Antibody replacements against beta-L-arabinobiosidase

The target is beta-L-arabinobiosidase (HypBA2) from Bifidobacterium longum subsp. longum.

Target sequence (residues unprefixed): TNVDSASKSTTNVAKDADVTGTTYAEKDTNYPAKNAVDGKTVMESFWGTKGSENKTDTLNIKFKDGKQKIDDIRLYFYQSSSSQTISGYAEPANYKLEYQKDDGTWAPIADQVRTPNYAGANYNRIQFTPVETTTIRVTFTPQAGMAVGVKEIEAYNT

Starting Fv (heavy chain H:, light chain L:, each numbered sequentially): VH: QVQLVQSGAEVKKPGASVKVSCKAFGYTFTGHWLHWVRQAPGQGLEWVGWINPNSGDTNYAQKFQGRVTMTRDTSISTAYMELSRLRSDDTAVYYCARVRWGYDAFDIWGQGTMVTVSS VL: DIQMTQSPSSVSASVGDRVTIACRASQSISSYLNWYQQRPGKAPQLLIYAASSLQSGVPSRFSGSGSGTDFTLTINSLQPEDFATYYCQQSYYTPWTFGGGTKLEIK

Here is the predicted structure of the unmutated complex.
């Protein structure tokens, strides 16, 4: 990784990340966690929590190329808004971002500027003081009676 | 106690509009999607559409496109369904129904609102 | 739209009998199939969700099975309060569609 480089990367370091440790895989396997890191923001390529009995679910993203410096996360939700879409999905009530420290413990990502400053129905950009980490996780609190669908999570050093 | 309470019965003439209300009690209104389902006398259940009370987004069955409008007022935990250009075959009981926590099923139903369209 | 076909449209049975109601989807809906009971003059009530999961408070004499396109509701040891109409409903794709109903009459 290039911590002090004069240039910034436009590479999405979350693409094809290891999602092992994600707390729920849909029972029917139609919407597995890997869909959140496959580089596609299309309607039916998402990680879905439909059927989960957990009060929250966590998407775990271990970067393919090891430790990365990141300061920008982009998060795309699936929502059921057309006549031929998978039903029962809405943006979460809230979400929490954490990174893994070198000792294996988790810390919150500090100094976040969220655009929008709530969980937006589709696109969310979260900018923050850079962290260096191998792994991020996002914990989603769903709206009651709904499931959370994550079309993509992207991570950048901008 | 969790419940949905609907407005009272309506009698309308063909060509008129009707607006049915559905007030939520005992749960977080914006945390559950609401659907509207109708039932003509002696007939089965027919899906009309849904509203996401958090966002206000809606989706309507094709049969009702252009004639139905679903709205909500989150400050009073109330959803509305308005059906316009009524005709006699719109005579039905109209139900609002809440989507269950954790799975797409209707776990709480309103008591129903009879709408009668007659000349 | 996904068409839901129930059979039979009505059935007469005695208290204590076992009754089976079938529901068929026009295309696969995985296990996204729900069953409702509607007593005369009342709103429907959820019995079974996800093809086979009993809603809280529903007696164990009710059971559901199936996946894909073919589903079954079974009532074991029929009771007088089970006189009602039963509807299946898919929640896989909008519009969420219902079967035509099965009216259960007690002899």
């Amino acid at each position: 990784t290039n911590v002090d480089s004069a240039s910034k990367s436009t590479t999405n370091v979350a693409k094809d990340a290891d999602v092992t440790g994600t707390t729920y895989a849909e029972k029917d396997t139609n919407y597995p966690a890997k869909n959140a890191v496959d580089g596609k923001t299309v309607m039916e390529s998402f990680w879905g929590t439909k059927g989960s009995e957990n009060k929250t679910d966590t998407l775990n993203i271990k970067f393919k190329d090891g430790k990365q410096k990141i300061d920008d996360i982009r998060l795309y939700f699936y929502q059921s808004s057309s006549s031929q879409t998978i039903s029962g999905y809405a943006e979460p009530a809230n979400y929490k971002l954490e990174y893994q420290k070198d000792d294996g413990t988790w810390a919150p990502i500090a100094d976040q500027v969220r655009t929008p400053n709530y969980a937006g129905a589709n696109y969310n950009r979260i900018q923050f003081t850079p962290v260096e980490t191998t792994t991020i996780r996002v914990t989603f609190t769903p709206q009651a009676g709904m499931a959370v669908g994550v079309k993509e999570i992207e991570a950048y050093n901008t | 106690q969790v419940q949905l309470v609907q407005s009272g019965a309506e009698v309308k003439k063909p060509g008129a509009s009707v607006k049915v209300s559905c007030k939520a009690f005992g749960y977080t209104f914006t945390g559950h999607w609401l659907h509207w389902v109708r039932q003509a006398p002696g007939q089965g259940l027919e899906w009309v559409g849904w509203i996401n009370p958090n966002s206000g987004d809606t989706n309507y069955a094709q049969k009702f496109q252009g004639r139905v409008t679903m709205t909500r007022d989150t400050s009073i935990s109330t959803a509305y369904m308005e059906l316009s250009r009524l005709r006699s075959d719109d005579t039905a009981v109209y139900y609002c129904a809440r989507v269950r926590w954790g799975y797409d099923a209707f776990d709480i139903w309103g008591q129903g609102t009879m709408v009668t369209v007659s000349s | 739209d996904i068409q839901m076909t129930q059979s039979p449209s009505s059935v007469s049975a005695s208290v204590g009998d076992r009754v089976t109601i079938a529901c068929r989807a026009s295309q696969s809906i995985s296990s996204y199939l729900n069953w409702y009971q509607q007593r005369p003059g009342k709103a429907p009530q959820l019995l079974i969700y996800a093809a086979s999961s009993l809603q809280s408070g529903v007696p164990s004499r009710f059971s559901g099975s199936g996946s894909g396109t073919d589903f079954t509701l079974t009532i074991n040891s029929l009771q007088p309060e089970d006189f009602a109409t039963y509807y299946c409903q898919q929640s896989y794709y909008t519009p969420w569609t219902f079967g035509g109903g099965t009216k259960l009459e007690i002899k």

All structures and binding changes here are computed predictions, not measurements.

1. The first parent, the starting Fv, has no reliably modelled contacts. What does shrinking a CDR-H1 side chain with H:Trp33Ala do? Prediction: The design ranks just as poorly. Removing the indole is not enough to define a binding mode.

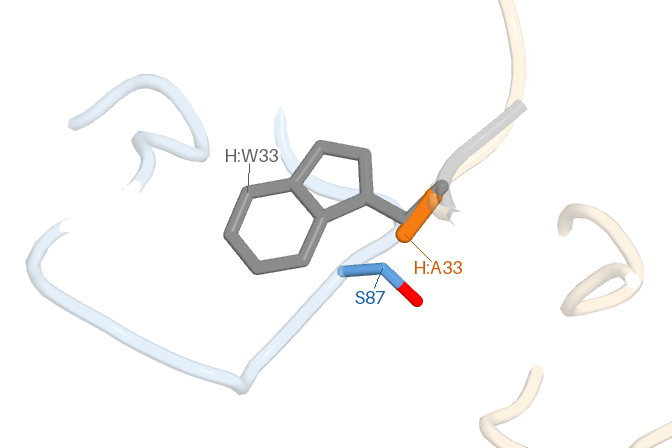
H:Trp33Ala near Ser87, with the parent overlaid on the new pose, the old side chain gray, the new one orange and target residues blue. In every panel, a dashed line is a polar contact in that particular model; the description keeps to bonds found in a majority of the models.

2. With the parent's contacts still undefined, how does H:Trp33Tyr/H:Ala105Tyr, in CDR-H1 and CDR-H3, fare? Prediction: It ranks equally poorly. Tyrosines can both pack and hydrogen bond, but these find no dependable partners.

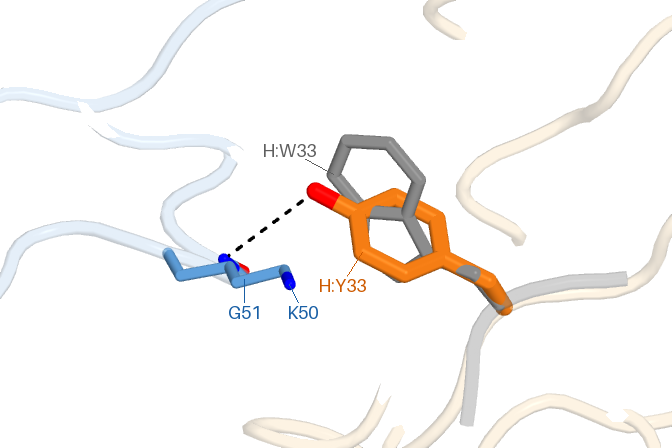
H:Trp33Tyr near Lys50 and Gly51, with the parent overlaid.

3. What if H:Trp33Tyr/H:Val99Asp pairs the CDR-H1 tyrosine with an acid at the base of CDR-H3? Prediction: The pair is predicted to be neutral, and the antibody's placement stays uncertain.

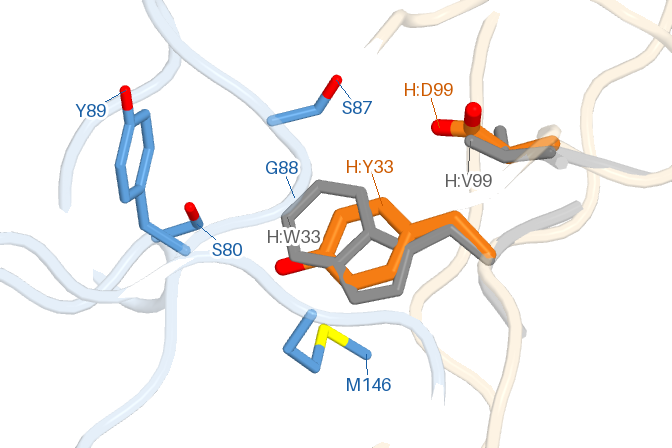
H:Trp33Tyr/H:Val99Asp near Ser87, Tyr89 and Met146, with the parent overlaid.

4. L:Ser53Arg/L:Tyr93Thr adds a charge to CDR-L2 and removes a ring from CDR-L3. What follows? Prediction: The ranking stays as low as before, with no convincing docking.

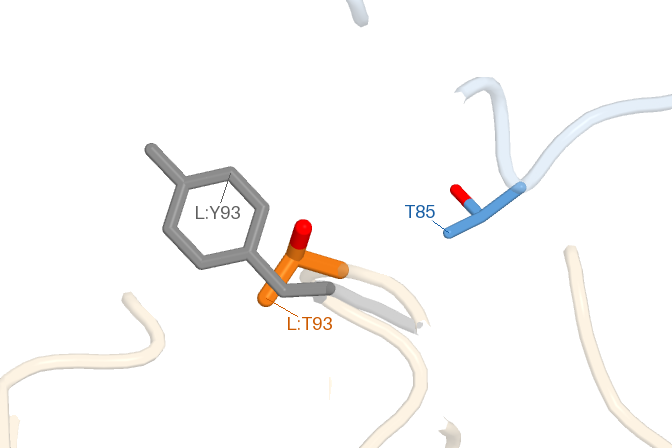
L:Tyr93Thr near Thr85, with the parent overlaid.

5. How does H:Trp33Ala/L:Gln27Glu, combining a smaller CDR-H1 residue with a CDR-L1 acid, compare with the start? Prediction: Predicted affinity rises sharply, and this becomes the parent. The H:Ala33 backbone hydrogen bonds to Tyr118 in a target loop. The alanine alone did not help, so L:Glu27 matters in this pairing, yet it has no lasting target contact to explain why.

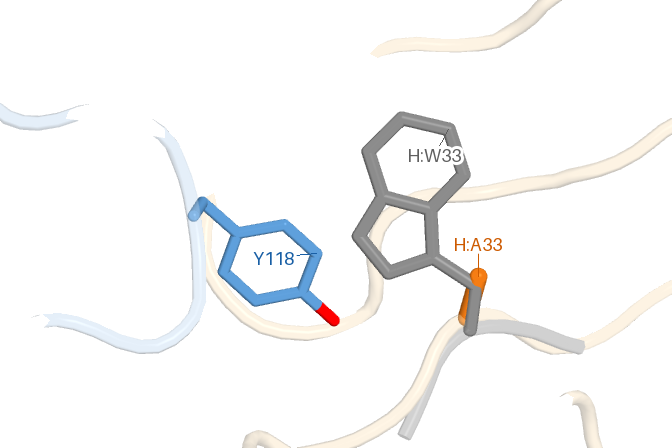
H:Trp33Ala near Tyr118, with the parent overlaid.

6. H:Ala33Tyr/H:Val99Glu/L:Glu27Gln changes that Tyr118 partner and two residues without steady contacts. What is the effect? Prediction: Predicted affinity falls steeply, and the defined pose disappears. Added bulk, the new acid or the loss of L:Glu27 could each be responsible.

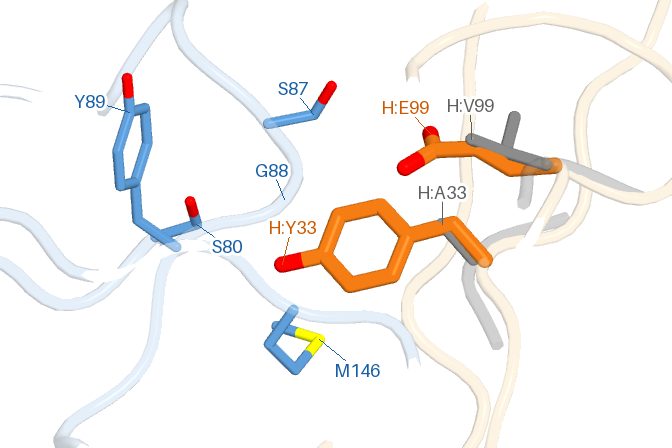
H:Ala33Tyr/H:Val99Glu near Ser87, Tyr89 and Met146, with the parent overlaid.

7. In CDR-H3, H:Asp104 forms a salt bridge with Lys96 on a target strand. L:Tyr92 grazes Lys96 and Thr139, while L:Ser53 and L:Thr94 lack stable partners. What does H:Asp104Glu/L:Ser53Arg/L:Tyr92Trp/L:Thr94Tyr do? Prediction: It ranks slightly better and is carried forward. The salt bridge goes, but L:Trp92 lies against Lys96 and bonds to it through its own backbone. L:Arg53 meets Ala110, and L:Tyr94 stays free. The new packing may outweigh the lost charge pair.

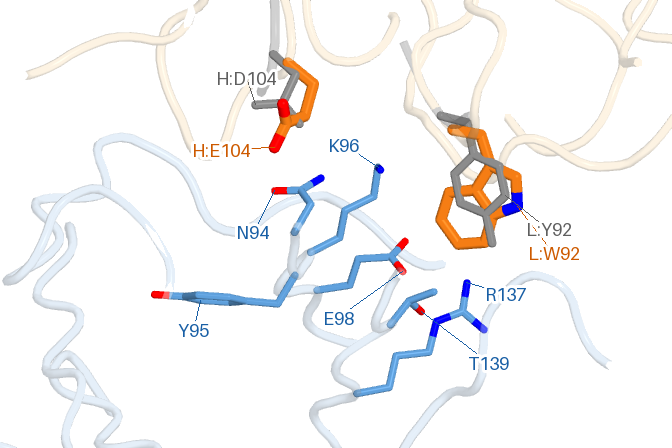
L:Tyr92Trp/H:Asp104Glu near Asn94, Lys96 and Thr139.

8. H:Asn54 in CDR-H2 rests against Tyr118, and H:Glu104 brushes Asn94 and Lys96. How does H:Asn54Tyr/H:Glu104Asp fare? Prediction: Predicted affinity is about unchanged, so the parent stays. H:Tyr54 keeps the Tyr118 contact, while H:Asp104 bonds to Asn94 and restores the Lys96 salt bridge. These polar gains may only repay the cost of shedding water.

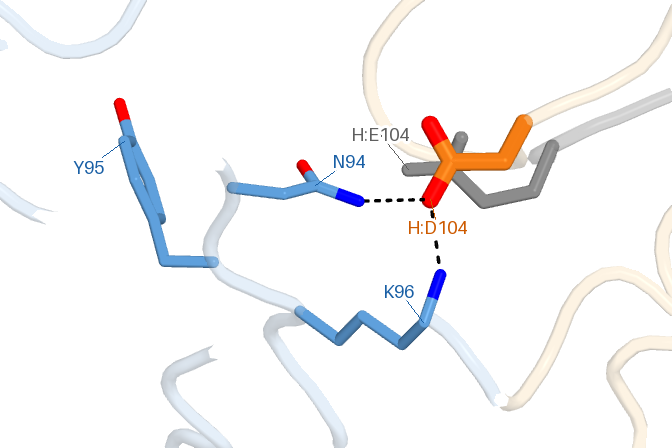
H:Glu104Asp beside Asn94, Tyr95 and Lys96.

9. The H:Gly31 backbone bonds to Asn117, H:Pro53 grazes Tyr118, and L:Ser30 in CDR-L1 bonds to Glu98. What comes of H:Gly31Asn/H:Pro53Leu/L:Ser30Leu? Prediction: The set is predicted to be neutral and is not kept. Both hydrogen bonds go as the pose shifts. New backbone bonds from H:Thr30 and H:His32 to Asn117 may offset lost light-chain contacts with Glu98 and Trp106.

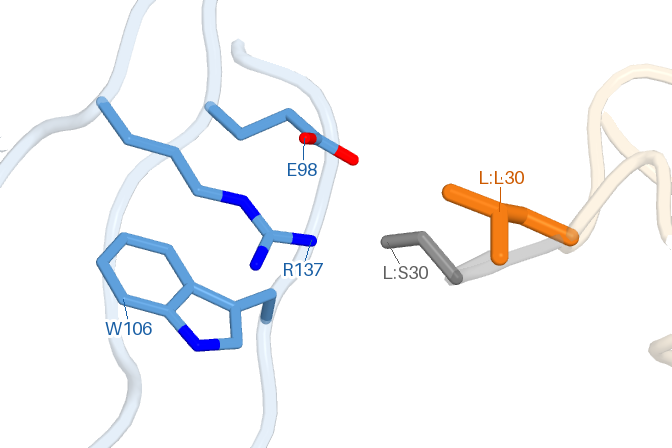
L:Ser30Leu near Glu98, Trp106 and Arg137.

10. H:Asp57 in CDR-H2 and L:Trp96 in CDR-L3 lack steady contacts, and H:Glu104 brushes Asn94 and Lys96. What about H:Asp57Asn/H:Glu104Asp/L:Trp96Tyr? Prediction: This is expected to enhance affinity and becomes the parent. L:Tyr96 hydrogen bonds to Lys96, H:Asn57 grazes Tyr118, and H:Asp104 remains a light contact. H:Thr30, H:Asn52 and H:Asn54 gain bonds to Asn117. A hydroxyl plausibly suits lysine's amine, though no replacement is isolated.

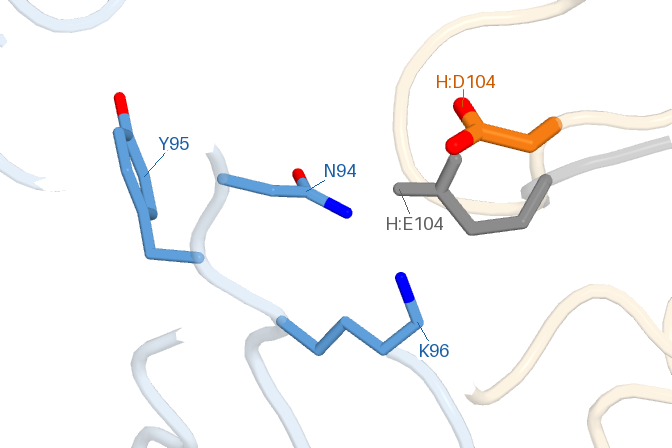
H:Glu104Asp near Asn94, Tyr95 and Lys96.

11. H:His32 just reaches Asn117, and H:Ser55 sits against Tyr118. What does enlarging both with H:His32Tyr/H:Ser55Thr do? Prediction: The ranking hardly moves, and the parent stays. H:Thr55 retains Tyr118, but H:Tyr32 disengages. Gains elsewhere, including an L:Ser30 bond to Arg137, may balance losses such as the H:Arg100 salt bridge to Asp111.

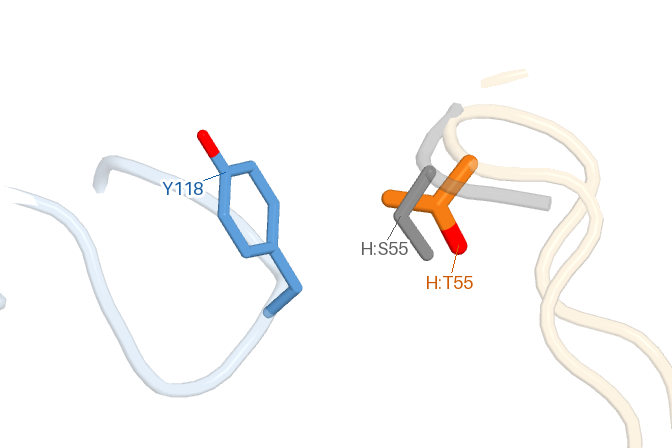
H:Ser55Thr beside Tyr118.

12. H:Arg100 in CDR-H3 pairs with Asp111, while L:Tyr93 covers Lys55, Thr56 and Thr141. How does H:Arg100Tyr/L:Tyr93Thr compare? Prediction: Predicted affinity increases slightly, giving a new parent. H:Tyr100 has no stable partner and L:Thr93 only skims Lys55 and Thr56, so the benefit may be indirect. Some Asn117 bonds go, but H:Trp50 meets Ala93, H:Trp101 meets Tyr118, and H:Asn57 bonds to Gln143.

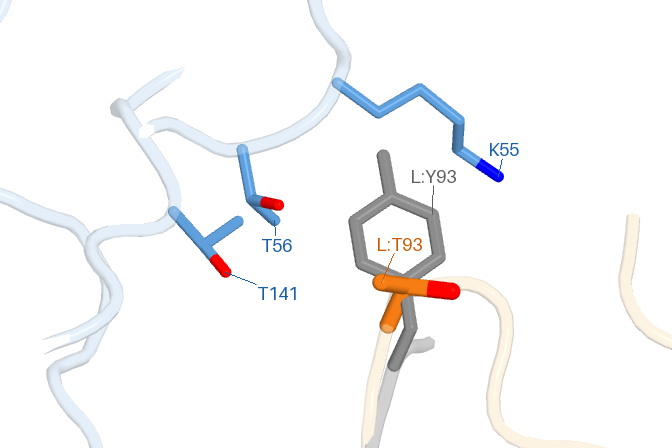
L:Tyr93Thr near Lys55, Thr56 and Thr141.

13. H:Ala33 now lacks a steady contact, and H:Trp101 leans on Asn117 and Tyr118. What follows from H:Ala33Ser/H:Trp101Tyr? Prediction: It ranks level with the parent and is set aside. H:Ser33 stays free, while H:Tyr101 leaves Tyr118 but packs against Asn117 and bonds to its backbone, apparently an even exchange.

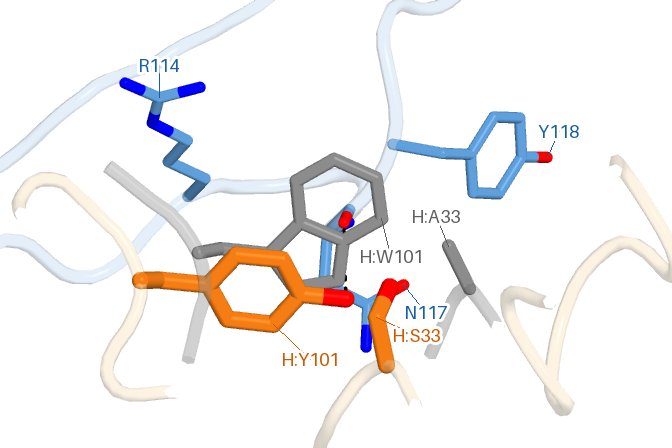
H:Trp101Tyr/H:Ala33Ser near Arg114, Asn117 and Tyr118.

14. H:Tyr100 is unengaged, H:Trp101 contacts Asn117 and Tyr118, and H:Gly102 skims Gln112 and Arg114. What does H:Tyr100Trp/H:Trp101Asn/H:Gly102Ala do? Prediction: It is expected to reduce affinity and is dropped. H:Ala102 packs against Gln112 and Arg114, but H:Asn101 loses contact and L:Tyr32 leaves Glu98. Asparagine may be too short to reach the Asn117 loop.

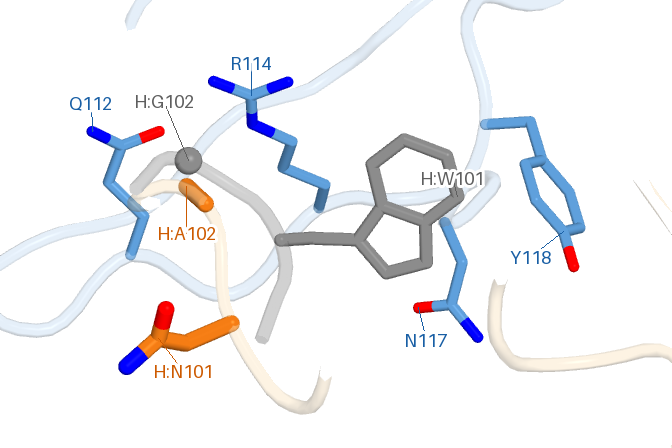
H:Gly102Ala/H:Trp101Asn near Gln112, Arg114, Asn117 and Tyr118.

15. H:Asn59 in CDR-H2 has no lasting contact. How does the hydrophobic replacement H:Asn59Ile fare? Prediction: It is predicted to be neutral and is not retained. Isoleucine only grazes Ala93, probably burying too little surface to matter.

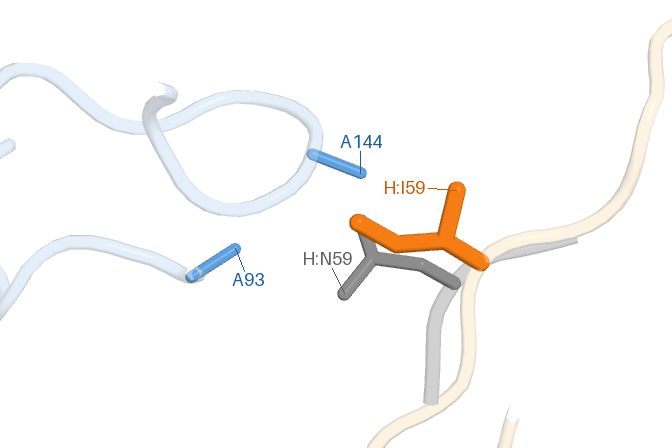
H:Asn59Ile near Ala93 and Ala144.

16. H:Val99 has no steady target partner. What does lengthening it with H:Val99Leu do? Prediction: Predicted affinity holds about level, and the parent stays. Leucine also finds no partner, while H:Trp101 trades Tyr118 for Arg114, seemingly at little cost.

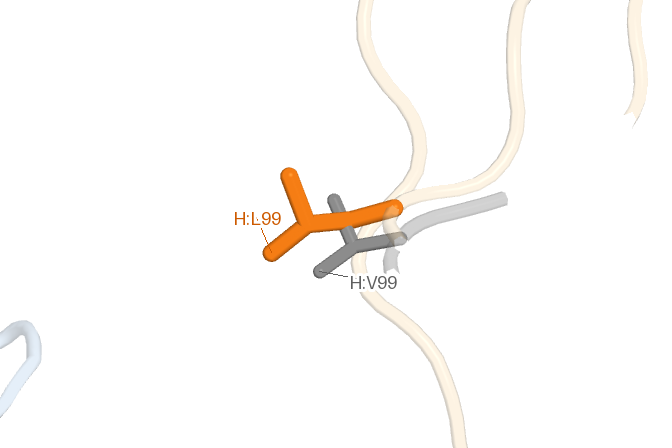
H:Val99Leu, with no target residue near enough to draw.

17. H:Trp101 lies against Asn117 and Tyr118, and H:Gly102 brushes Gln112 and Arg114. What is the effect of H:Trp101Glu/H:Gly102Ala? Prediction: The pair is predicted to be slightly beneficial and is carried forward. H:Glu101 keeps both contacts, suggesting that reach matters more than a ring, and H:Ala102 packs against Gln112. H:His32 now bonds to Asn117, H:Tyr100 bonds to the Gln112 backbone, and L:Tyr94 meets Ala93.

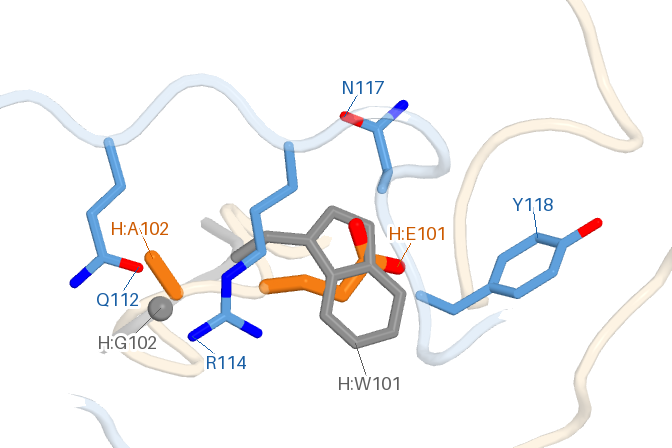
H:Trp101Glu/H:Gly102Ala near Gln112, Arg114, Asn117 and Tyr118.

18. H:Glu101 contacts Asn117 and Tyr118, H:Ala102 contacts Gln112, and L:Ala50 in CDR-L2 grazes Pro108. How does H:Glu101Trp/H:Ala102Gly/L:Ala50Tyr compare? Prediction: It ranks far worse. L:Tyr50 packs against Pro108 and bonds to the Ile109 backbone, but heavy-chain bonds to Gln112, Asn117 and Tyr118 are lost. The heavy-chain replacements merely undo a slight gain, which implicates the tyrosine. Its bulk may push the antibody out of register.

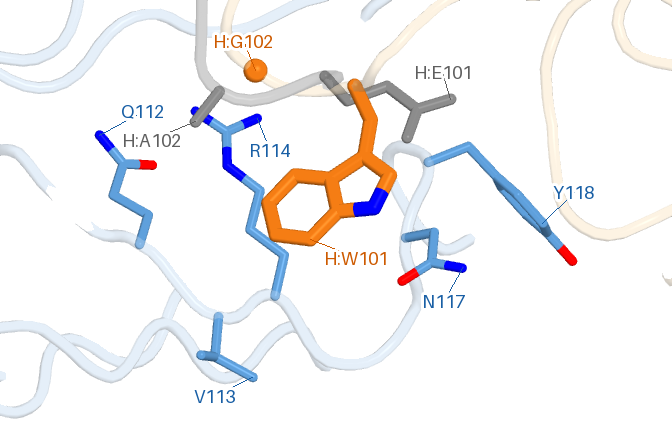
H:Glu101Trp/H:Ala102Gly near Gln112, Arg114, Asn117 and Tyr118.

19. H:Tyr100 bonds to the Gln112 backbone, and H:Glu101 rests on Asn117 and Tyr118. What does H:Tyr100Trp/H:Glu101Gln do? Prediction: Predicted affinity decreases slightly. H:Gln101 keeps the packing and adds a bond to the Ala93 backbone, while H:Trp100 only skims Gln112 and Asn117. Losing the tyrosine's hydrogen bond is a plausible cause, though the lost charge could also matter.

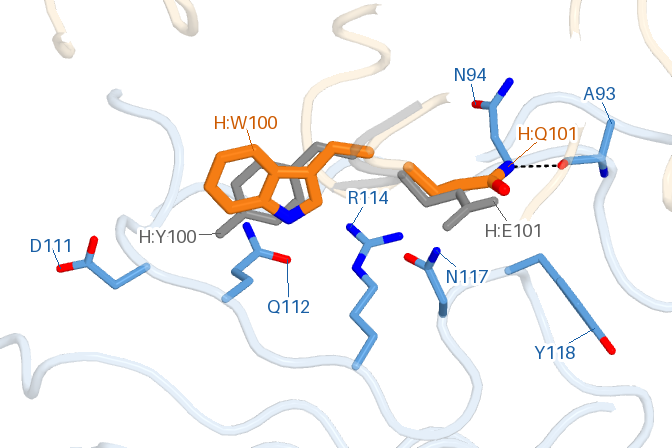
H:Glu101Gln/H:Tyr100Trp near Ala93, Gln112, Asn117 and Tyr118.

Design 17 ranks best overall, far above the start, with a confidently predicted interface. Its sequence: VH: QVQLVQSGAEVKKPGASVKVSCKAFGYTFTGHALHWVRQAPGQGLEWVGWINPNSGNTNYAQKFQGRVTMTRDTSISTAYMELSRLRSDDTAVYYCARVYEAYDAFDIWGQGTMVTVSS VL: DIQMTQSPSSVSASVGDRVTIACRASESISSYLNWYQQRPGKAPQLLIYAASRLQSGVPSRFSGSGSGTDFTLTINSLQPEDFATYYCQQSWTYPYTFGGGTKLEIK

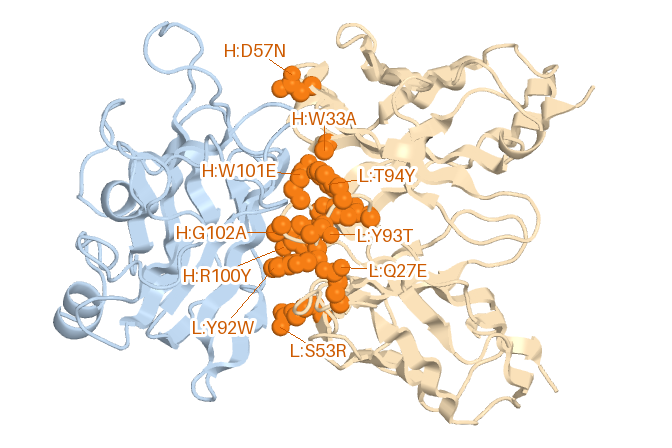
The final complex, with the target pale blue, the binder pale orange and side chains that differ from the start as orange spheres.

The predictions favor a binder that holds the Asn117 and Tyr118 loop with its heavy chain. The backbones of H:Thr30 and H:Gly31 supply hydrogen bonds alongside the polar H:His32, while H:Asn52 and H:Glu101 provide packing. Position H:101 appears to need reach, since tryptophan, tyrosine, glutamate and glutamine all keep contact. Along the stretch from Pro108 to Gln112, the favored combination is hydrogen-bonding tyrosines at H:100 and H:103, a small H:Ala102, and a positive L:Arg53 opposite Asp111.

On the target's strands, the predictions favor aromatic packing: L:Tyr32 and L:Trp92 around Lys96, and H:Trp50 and L:Tyr94 against Ala93. Small polar residues add hydrogen bonds, L:Ser30 to Glu98 and H:Asn57 to Gln143. The H:Ala33 and L:Glu27 pairing is also favored, although contacts leave its large predicted gain unexplained.

The predictions disfavor a bulky residue at L:50. Less certainly, because they came with other replacements, they disfavor asparagine at H:101 and tryptophan at H:100. An added contact does not by itself raise predicted affinity, so the rest of the interface needs checking after each replacement.